Designing an antibody against an AsnC/Lrp ligand-binding domain

The binder covers a surface of glutamate-rich helices, together with neighbouring loops and strands that carry several lysines. This surface belongs to an AsnC/Lrp transcription regulator ligand-binding domain-containing protein from unclassified Candidatus Altiarchaeales, and the sequence shown may be just one domain of it.

Target sequence: MAKAYLEIDVIAGKEKEVRDALMEINGVKSANLISGQHDVLAVVKGESYEAISESVLGEIGMVKGIKKTTTNFVFD

The binder is an antibody Fv, made of the variable domains of a heavy chain (HC) and a light chain (LC).

Starting design: VH: EVQLVESGGGLVQPGGSLRLSCAASGFTFSTGWMHWVRQAPGKGLEWVASILTVIDSTSYADSVKGRFTISADTSKNTAYLQMNSLRAEDTAVYYCARIVKYYDDNDQSQPQIDYWGQGTLVTVSS VL: DIQMTQSPSSLSASVGDRVTITCRASQSIYNYLAWYQQKPGKAPKLLIYSASSLQSGVPSRFSGSRSGTDFTLTISSLQPEDFATYYCQQNKLPGGRRTFGQGTKVEIK

Structure prediction before any mutation:
Amino acid sequence: MAKAYLEIDVIAGKEKEVRDALMEINGVKSANLISGQHDVLAVVKGESYEAISESVLGEIGMVKGIKKTTTNFVFD
Amino acid sequence: EVQLVESGGGLVQPGGSLRLSCAASGFTFSTGWMHWVRQAPGKGLEWVASILTVIDSTSYADSVKGRFTISADTSKNTAYLQMNSLRAEDTAVYYCARIVKYYDDNDQSQPQIDYWGQGTLVTVSS
Amino acid sequence: DIQMTQSPSSLSASVGDRVTITCRASQSIYNYLAWYQQKPGKAPKLLIYSASSLQSGVPSRFSGSRSGTDFTLTISSLQPEDFATYYCQQNKLPGGRRTFGQGTKVEIK
């Protein structure tokens, strides 16, 4: 199984809505509001890095309110 | 206990309109997917429409796009399917369904349709 | 869109038989596939999710497997209560879009 951490920047005022929408997406294990540079940290999993890139990130890209996502694939 | 109850089915003429309701209980309506799935008599299942209520995101099957509108009223814990410009091929039992998140053996979240209502019959004929 | 092609469309089998139903996706759907059972006059019931994971309360005689874009539902020893129509369903597409196979009617001899 492959895993990634997503650091997500959100349009001001949309943080909880985006977090809640992410939790309903296939492959999103968790999504939490965080302090610091980014608004939301999501943990995503899929059967392969290709599955994550094509399916999971594809659905996340359809979530209104996201300004930017930064994907950090986990290799260990 | 999750419970879904459809209502609003009936007989309608071609070109007419009908509004279906799906009353939900036993879960937080504001955060989840709701679906409408139909089944023509003696035929298979066909997905019709979905709404992700937390962001009011909607999707439709090509066969109903432009004619049907899915919506939700979280204060009434109810989803709706507004059906306009009805055609004979829209005749079916209409089910509402709620996605439940499932994790596989590798801790992967995969929302699946798991809770279904009893269905409501819509008949479109002259 | 993703087409799901089931085979056979129907089959007859005896109690105790091993039954196999297949479903082919028109493109890769990874493991984003479910199997449903529907009895006459009833809403569908989820059997298998994630291609091979057994839903809670479903008898262990049901199993699912995958080879590429080909998916298989197996009933290891058919029981009288297994008379039903079975559907595969993909959930790979975004926006909550779903596609069902055409269904396989299983009849008890």
């Amino acid at each position: 199984m492959a895993k990634a951490y997503l650091e997500i920047d959100v349009i001001a005022g949309k943080e909880k809505e985006v977090r809640d929408a992410l939790m309903e997406i296939n492959g999103v294990k968790s999504a939490n509001l965080i302090s610091g540079q980014h608004d939301v940290l999501a943990v995503v999993k899929g059967e392969s890095y290709e599955a994550i890139s094509e399916s999971v990130l594809g659905e996340i890209g359809m979530v209104k309110g996201i300004k930017k996502t930064t994907t950090n694939f986990v290799f260990d | 206990e999750v419970q879904l109850v459809e209502s609003g089915g009936g007989l309608v003429q071609p070109g007419g309109s009908l509004r279906l309701s799906c009353a939900a209980s036993g879960f937080t309506f504001s955060t989840g997917w709701m679906h409408w799935v139909r089944q023509a008599p003696g035929k298979g299942l066909e997905w019709v429409a979905s709404i992700l209520t937390v962001i009011d995101s909607t999707s439709y099957a090509d066969s109903v796009k432009g004619r049907f509108t899915i919506s939700a009223d979280t204060s009434k814990n109810t989803a709706y399917l507004q059906m306009n410009s009805l055609r004979a091929e829209d005749t079916a039992v209409y089910y509402c369904a709620r996605i439940v998140k499932y994790y596989d053996d590798n801790d992967q979240s995969q929302p699946q349709i798991d809770y279904w209502g009893q269905g409501t019959l819509v008949t479109v004929s002259s | 869109d993703i087409q799901m092609t089931q085979s056979p469309s129907s089959l007859s089998a005896s109690v105790g038989d091993r039954v196999t139903i297949t479903c082919r996706a028109s493109q890769s759907i990874y493991n984003y596939l479910a199997w449903y059972q529907q009895k006459p006059g009833k809403a569908p019931k989820l059997l298998i999710y994630s291609a091979s994971s057994l839903q809670s309360g479903v008898p262990s005689r049901f199993s699912g497997s995958r080879s590429g874009t080909d998916f298989t539902l197996t009933i290891s020893s058919l029981q009288p209560e297994d008379f039903a129509t079975y559907y595969c369903q993909q959930n790979k597409l975004p926006g909550g879009r779903r596609t069902f196979g055409q269904g396989t009617k299983v009849e008890i001899k």

Binder residues are marked HC or LC, and numbering runs sequentially along each chain rather than following an antibody scheme. Every structure and binding effect described here is a computed prediction, not a measurement. Each design is made from and compared with the working design, the best one so far.

How does HC Gln108→Val change binding to the target? It boosts predicted binding and is carried forward. Neither side chain holds a steady contact with the target from this CDR-H3 position, so the contacts do not explain the gain.

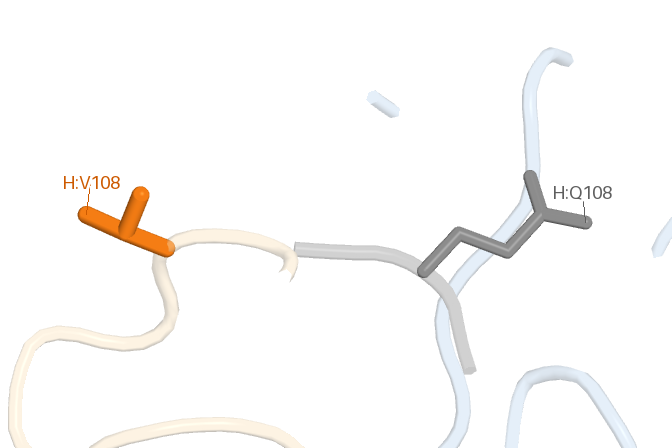
HC Gln108→Val, with the old binder laid onto the new pose, the old side chain gray and the new one orange; target residues, blue in close-ups, are too distant to appear here. Only one of the repeated predictions is pictured each time, with dashes for its possible hydrogen bonds; only those that persist from model to model count as bonds in the text.

If the binder carried LC Leu93→Tyr, would binding get stronger? No, it is predicted to stay about the same, and the working design stands. In CDR-L3, leucine grazes target Glu59, while tyrosine rests against target Ser55, a trade with no apparent benefit.

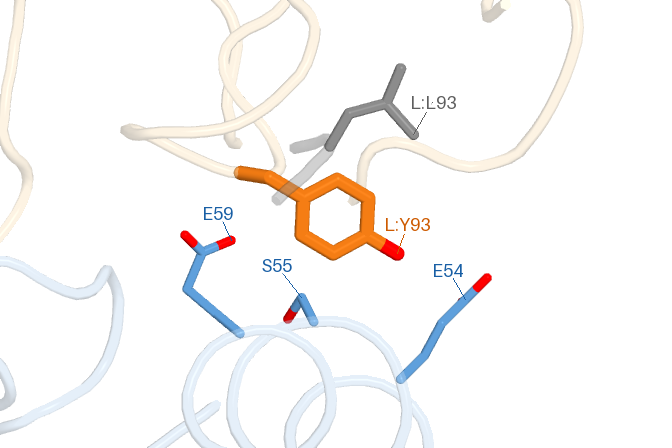
LC Leu93→Tyr near target Glu54, Ser55 and Glu59, with the old binder laid onto the new pose.

Which is predicted to bind more tightly, the HC Ser57→Thr variant or the working design? The variant, which takes over. Serine in CDR-H2 only brushes target Met62, whereas threonine sits against it and hydrogen-bonds to its backbone. The added methyl may help position the hydroxyl. Among other shifts, HC Lys101 gains a salt bridge with target Glu24.

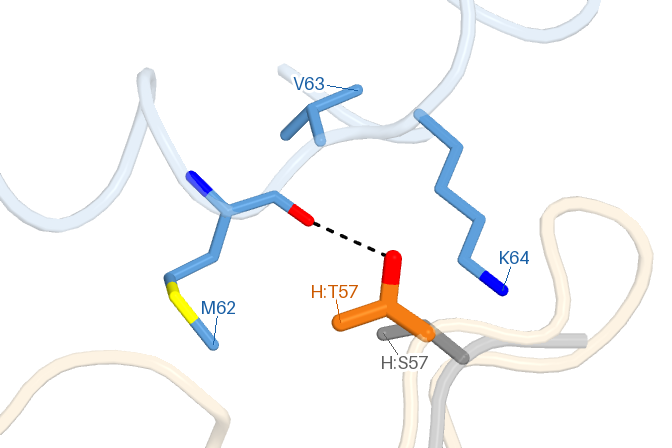
HC Ser57→Thr beside target Met62, Val63 and Lys64.

What does HC Pro111→Lys do to binding? It erodes predicted binding and is dropped. Proline in CDR-H3 lies against target Ile25 and Asn26. Lysine hydrogen-bonds to the backbone of target Met23 and contacts target Glu24 and Asn26, but leaves the isoleucine. Losing that nonpolar contact, or confining a charge here, may cost more than the new bonds return.

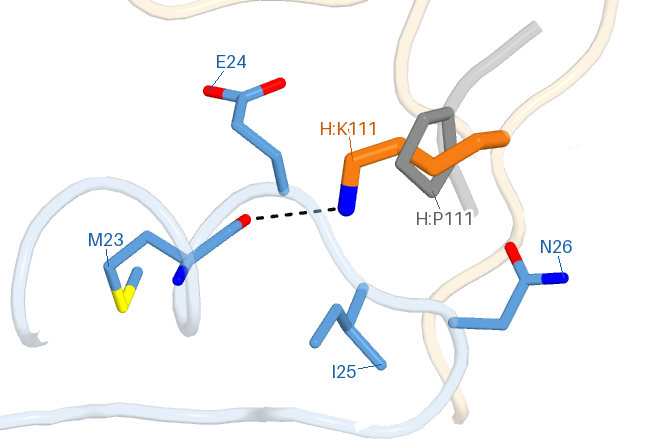
HC Pro111→Lys along target Met23 to Asn26.

Would HC Ser109→Val strengthen binding? No, predicted binding weakens sharply, so serine stays. This CDR-H3 serine hydrogen-bonds to the backbone of target Met23, and its own backbone pairs with that of target Gly27 and Val28. Valine merely skims target Asn26 and Gly27. It lacks the hydroxyl, and its bulk probably disturbs the close backbone pairing.

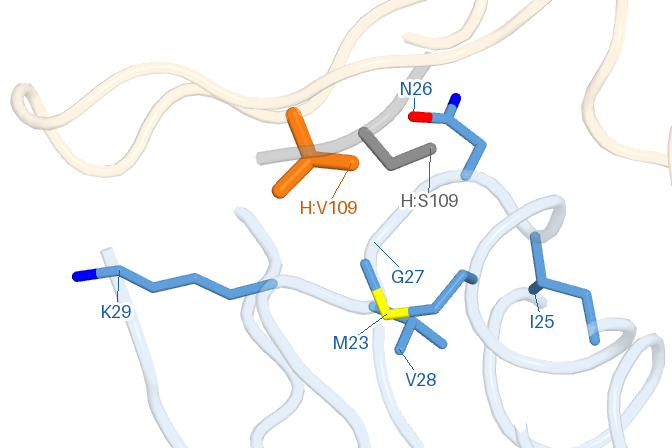
HC Ser109→Val near target Met23, Asn26, Gly27 and Val28.

Between the HC Ser59→Leu variant and the working design, which binds more tightly in the model? The working design, which is retained. Either side chain in this CDR-H2 position makes only glancing contact with target Met62. However, HC Thr57 loses its hold on that methionine, suggesting that leucine unsettles a neighbour.

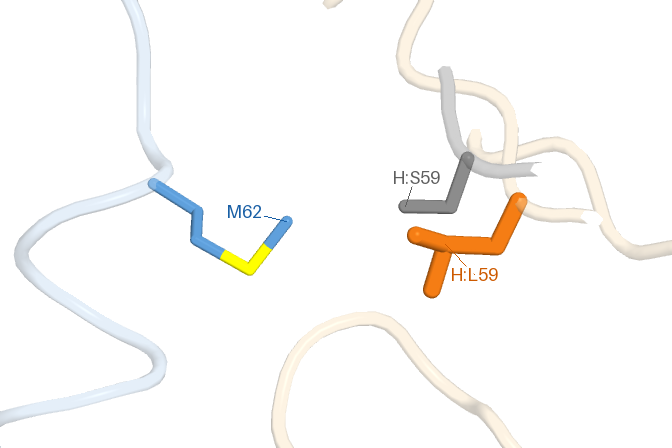
HC Ser59→Leu beside target Met62.

How does HC Ser109→Trp + LC Lys92→Arg affect binding? It greatly erodes predicted binding, and neither mutation is kept. Tryptophan leans on target Ile25 and preserves the backbone bond to target Gly27, but gives up those to target Met23 and Val28. In CDR-L3, arginine turns a faint contact with target Glu54 into a salt bridge. Given the valine result, losing the serine is the likelier cause.

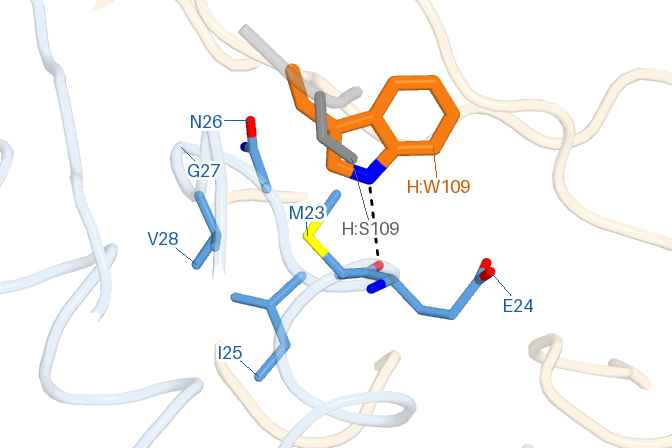
HC Ser109→Trp along target Met23 to Val28.

With HC Leu52→Tyr + LC Gly95→Glu, would binding get stronger? No, it is predicted to weaken, and the pair is dropped. Leucine in CDR-H2 covers target Ala21 and Glu24; tyrosine leaves the glutamate and hydrogen-bonds to the backbone of target Asp20 and Ala21. HC Trp33 also loses its bond to target Glu24. The new CDR-L3 glutamate meets target Met62 but brings negative charge toward an acidic surface, so either mutation could be responsible.

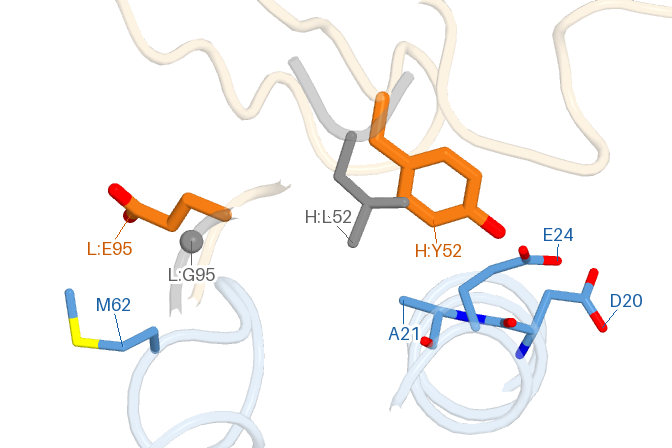
HC Leu52→Tyr + LC Gly95→Glu with target Asp20, Ala21, Glu24 and Met62.

Which has the tighter predicted binding, the HC Pro111→Leu variant or the working design? The variant, and it is carried forward. Leucine keeps contact with target Ile25 and adds target Glu24, while its backbone hydrogen-bonds to target Asn26. Lysine makes that backbone bond too, so leucine's advantage probably lies in its uncharged side chain fitting against the isoleucine.

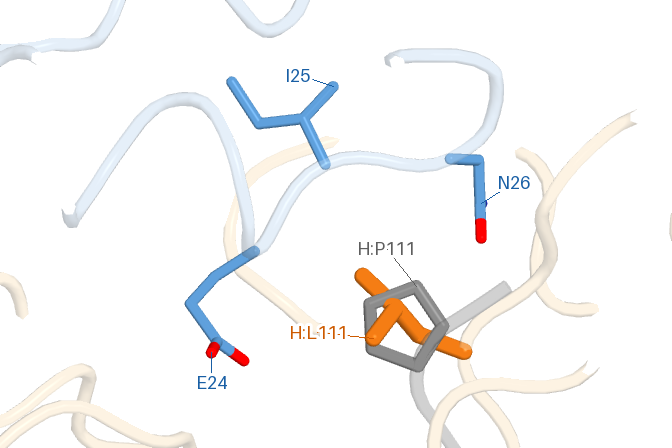
HC Pro111→Leu beside target Glu24, Ile25 and Asn26.

What happens to binding with HC Asp56→Gly + HC Lys101→Arg + HC Val108→Asn + LC Tyr30→Gly? Predicted binding falls steeply, and the set is discarded. LC Tyr30 in CDR-L1 spreads over target Glu47, Glu50, Ala51 and Glu54, hydrogen-bonding to the last, and glycine surrenders nearly all of this. HC Gly56 loses a faint touch on target Lys64, HC Arg101 adds a bond to the backbone of target Val28, and HC Asn108 keeps target Lys45 but loses target Met1. The missing ring is the leading suspect, though no mutation is isolated.

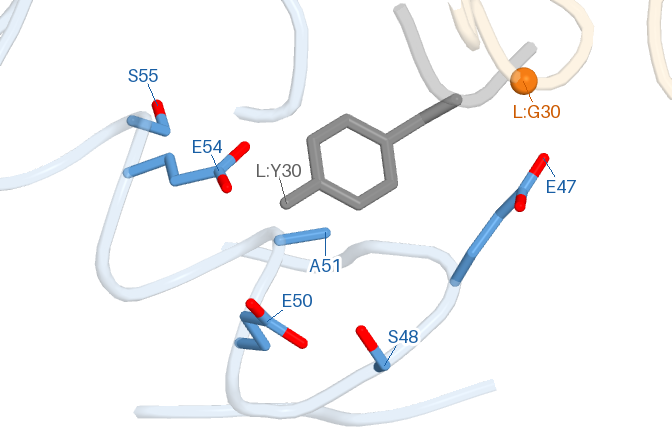
LC Tyr30→Gly facing target Glu47, Glu50, Ala51 and Glu54.

Would a binder with HC Gly32→Arg hold the target more strongly? No, predicted binding stays about level, and glycine remains. Arginine reaches from CDR-H1 to form a salt bridge with target Glu24, which glycine hardly meets. The cost of ordering and desolvating a long charged side chain may cancel the attraction.

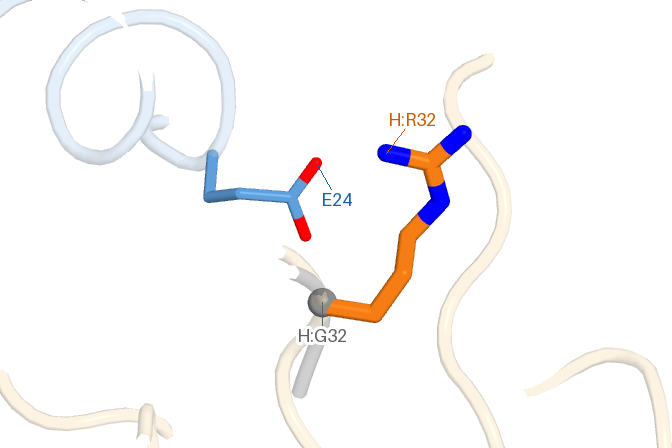
HC Gly32→Arg beside target Glu24.

Does the HC Asp56→Phe variant or the working design bind more tightly? Neither; they look equivalent in the prediction, so nothing changes. The CDR-H2 aspartate only grazes target Lys64, and phenylalanine finds no lasting partner for its ring.

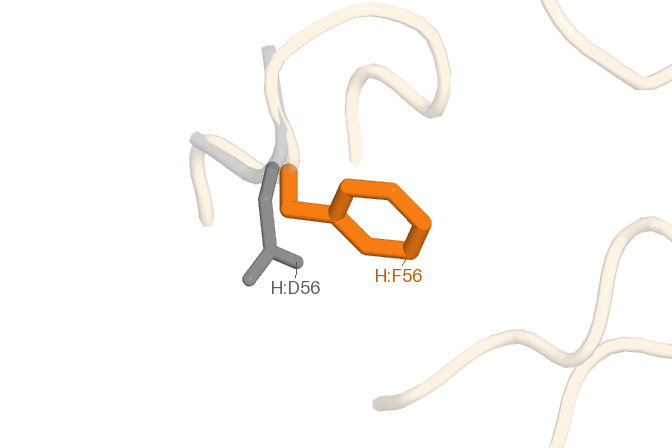
HC Asp56→Phe, with no target residue near enough to draw.

How does HC Ile55→Tyr alter binding? It leaves predicted binding much as it is and is not adopted. Both CDR-H2 side chains lie against target Glu17 and Ala21. Tyrosine exchanges target Val63 for Lys64 and hydrogen-bonds to the backbone of target Val18 and Lys64, perhaps only replacing bonds otherwise made with water.

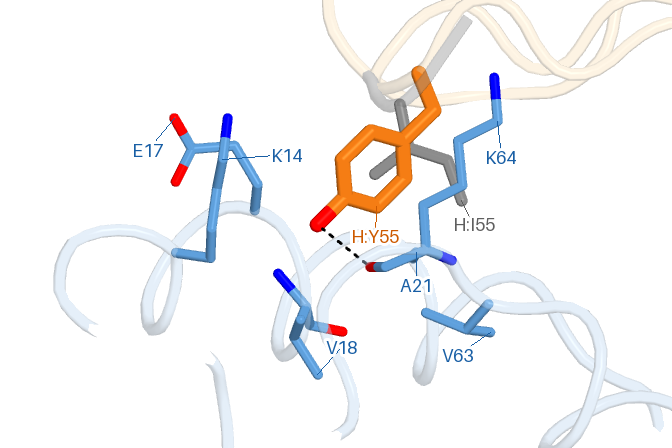
HC Ile55→Tyr among target Glu17, Val18, Ala21, Val63 and Lys64.

If the binder carried HC Thr53→Ile + HC Ile99→Val + HC Asp107→Gly + LC Gln55→Leu, would binding strengthen? Yes, it is predicted to, and this becomes the working design. Glycine in CDR-H3 gives up the aspartate's salt bridges with target Lys29 and Lys45. The other positions, in CDR-H2, CDR-H3 and CDR-L2, have no stable target contact before or after. The contacts do not account for the gain, and no single mutation can be credited.

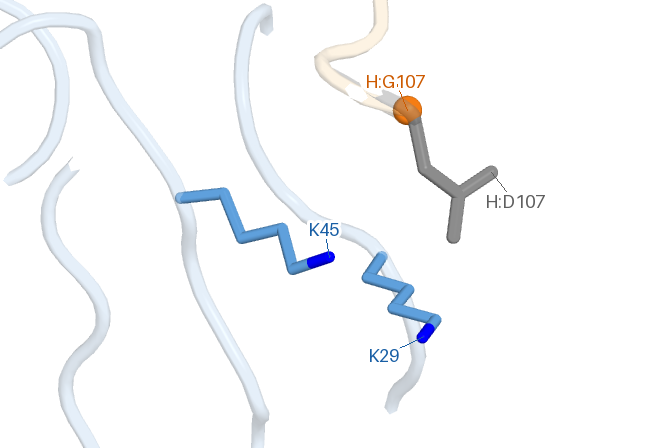
HC Asp107→Gly near target Lys29 and Lys45.

Which is expected to bind more tightly, the HC Gly107→Asp + LC Leu93→Gly variant or the working design? The variant, so both mutations are kept. The restored aspartate again pairs with target Lys29 and Lys45, while the CDR-L3 glycine loses a marginal contact with target Glu59. Charge matching plausibly helps, but so might a more flexible light-chain loop, and the effects cannot be separated.

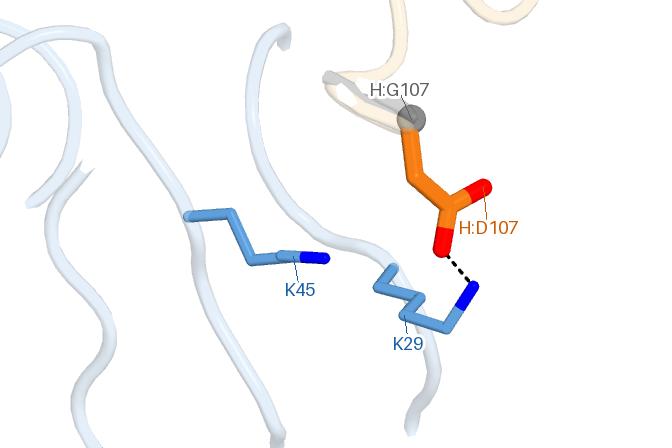
HC Gly107→Asp near target Lys29 and Lys45.

What effect does HC Asn106→Asp have on binding? Predicted binding is about unchanged, and asparagine stays. These similarly shaped side chains both reach from CDR-H3 to target Met1, and the added charge finds no salt bridge.

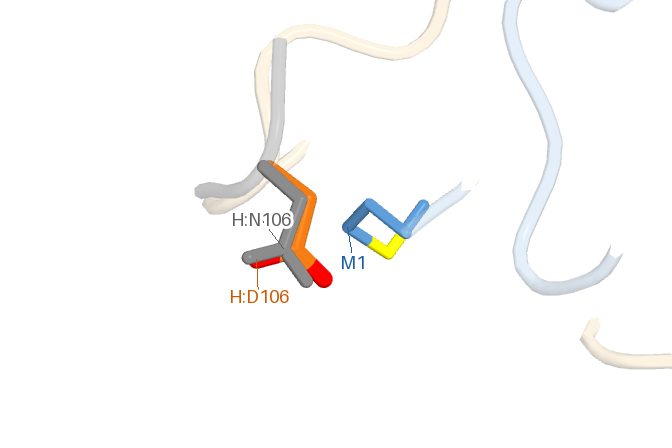
HC Asn106→Asp beside target Met1.

Would HC Leu52→Tyr + HC Asn106→Phe make binding stronger? No, modelled binding weakens, and the working design stands. Phenylalanine keeps the contact with target Met1. Tyrosine adds a hydrogen bond to the backbone of target Ala21, but HC Thr31, HC Val54 and HC Ile55 lose contact with target Asp20, Glu17 and Val63, respectively. The ring may be displacing its neighbours.

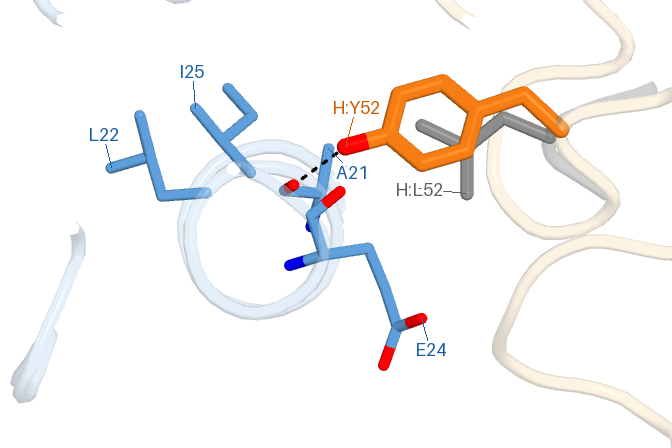
HC Leu52→Tyr near target Ala21, Leu22, Glu24 and Ile25.

Which binds more tightly, the variant with HC Leu52→Phe + HC Ile55→Met + HC Asp56→Ala + LC Asn31→Asp or the working design? The prediction favors the working design, which is kept. Phenylalanine adds contact with target Met62 and methionine with target Lys64, while alanine loses a backbone hydrogen bond to that lysine. In CDR-L1, the new aspartate sits close to the like-charged target Glu47. Repulsion there or crowding in CDR-H2 could explain the loss.

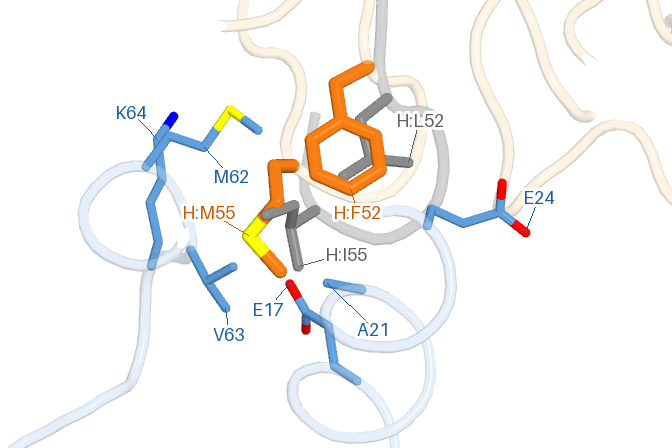
HC Leu52→Phe + HC Ile55→Met with target Glu17, Ala21, Glu24 and Met62 to Lys64.

The best design overall carries HC Thr53→Ile + HC Ser57→Thr + HC Ile99→Val + HC Gln108→Val + HC Pro111→Leu + LC Gln55→Leu + LC Leu93→Gly. It is predicted to bind far better than the starting design, and its interface is modelled with confidence.

Final design: VH: EVQLVESGGGLVQPGGSLRLSCAASGFTFSTGWMHWVRQAPGKGLEWVASILIVIDTTSYADSVKGRFTISADTSKNTAYLQMNSLRAEDTAVYYCARVVKYYDDNDVSQLQIDYWGQGTLVTVSS VL: DIQMTQSPSSLSASVGDRVTITCRASQSIYNYLAWYQQKPGKAPKLLIYSASSLLSGVPSRFSGSRSGTDFTLTISSLQPEDFATYYCQQNKGPGGRRTFGQGTKVEIK

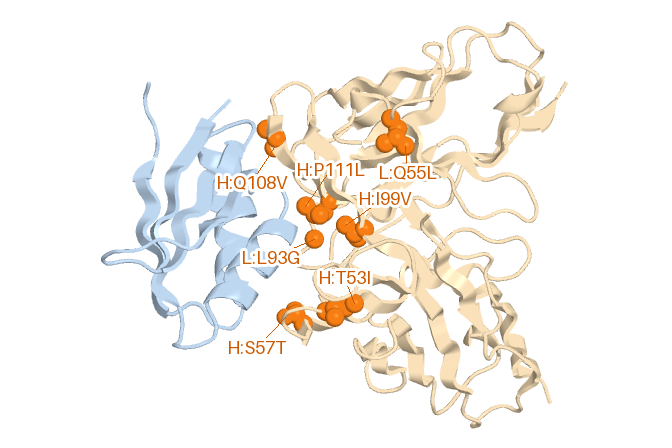
The whole final complex, with the target pale blue, the binder pale orange and side chains that differ from the start shown as orange spheres.

Against this target, the predictions favor a CDR-H3 that closely follows the backbone from target Met23 to Val28. That means a small, hydrogen-bonding serine at HC 109 and a nonpolar leucine at HC 111 against target Ile25. Valine is favored at HC 108, where it ends up against target Lys45 and Gly46. Aspartate at HC 107 complements target Lys29 and Lys45, although one design improves without it.

On the helices, the favored design lays HC Leu52, HC Val54 and HC Ile55 around target Ala21, and the ring of LC Tyr30 over target Ala51 with a hydrogen bond to target Glu54. LC Arg66 and LC Lys92 pair with target Glu47 and Glu54. Threonine is preferred to serine at HC 57, though its hold on target Met62 is not among the final design's main contacts.

The predictions argue against larger side chains at HC 109, lysine at HC 111 and leucine at HC 59. Less certainly, since these appear only in combinations, they also disfavor aromatic rings at HC 52, removal of LC Tyr30 and acidic residues at LC 31 or LC 95. An added salt bridge or hydrogen bond does not by itself ensure better predicted binding, so weigh each new contact against those it displaces.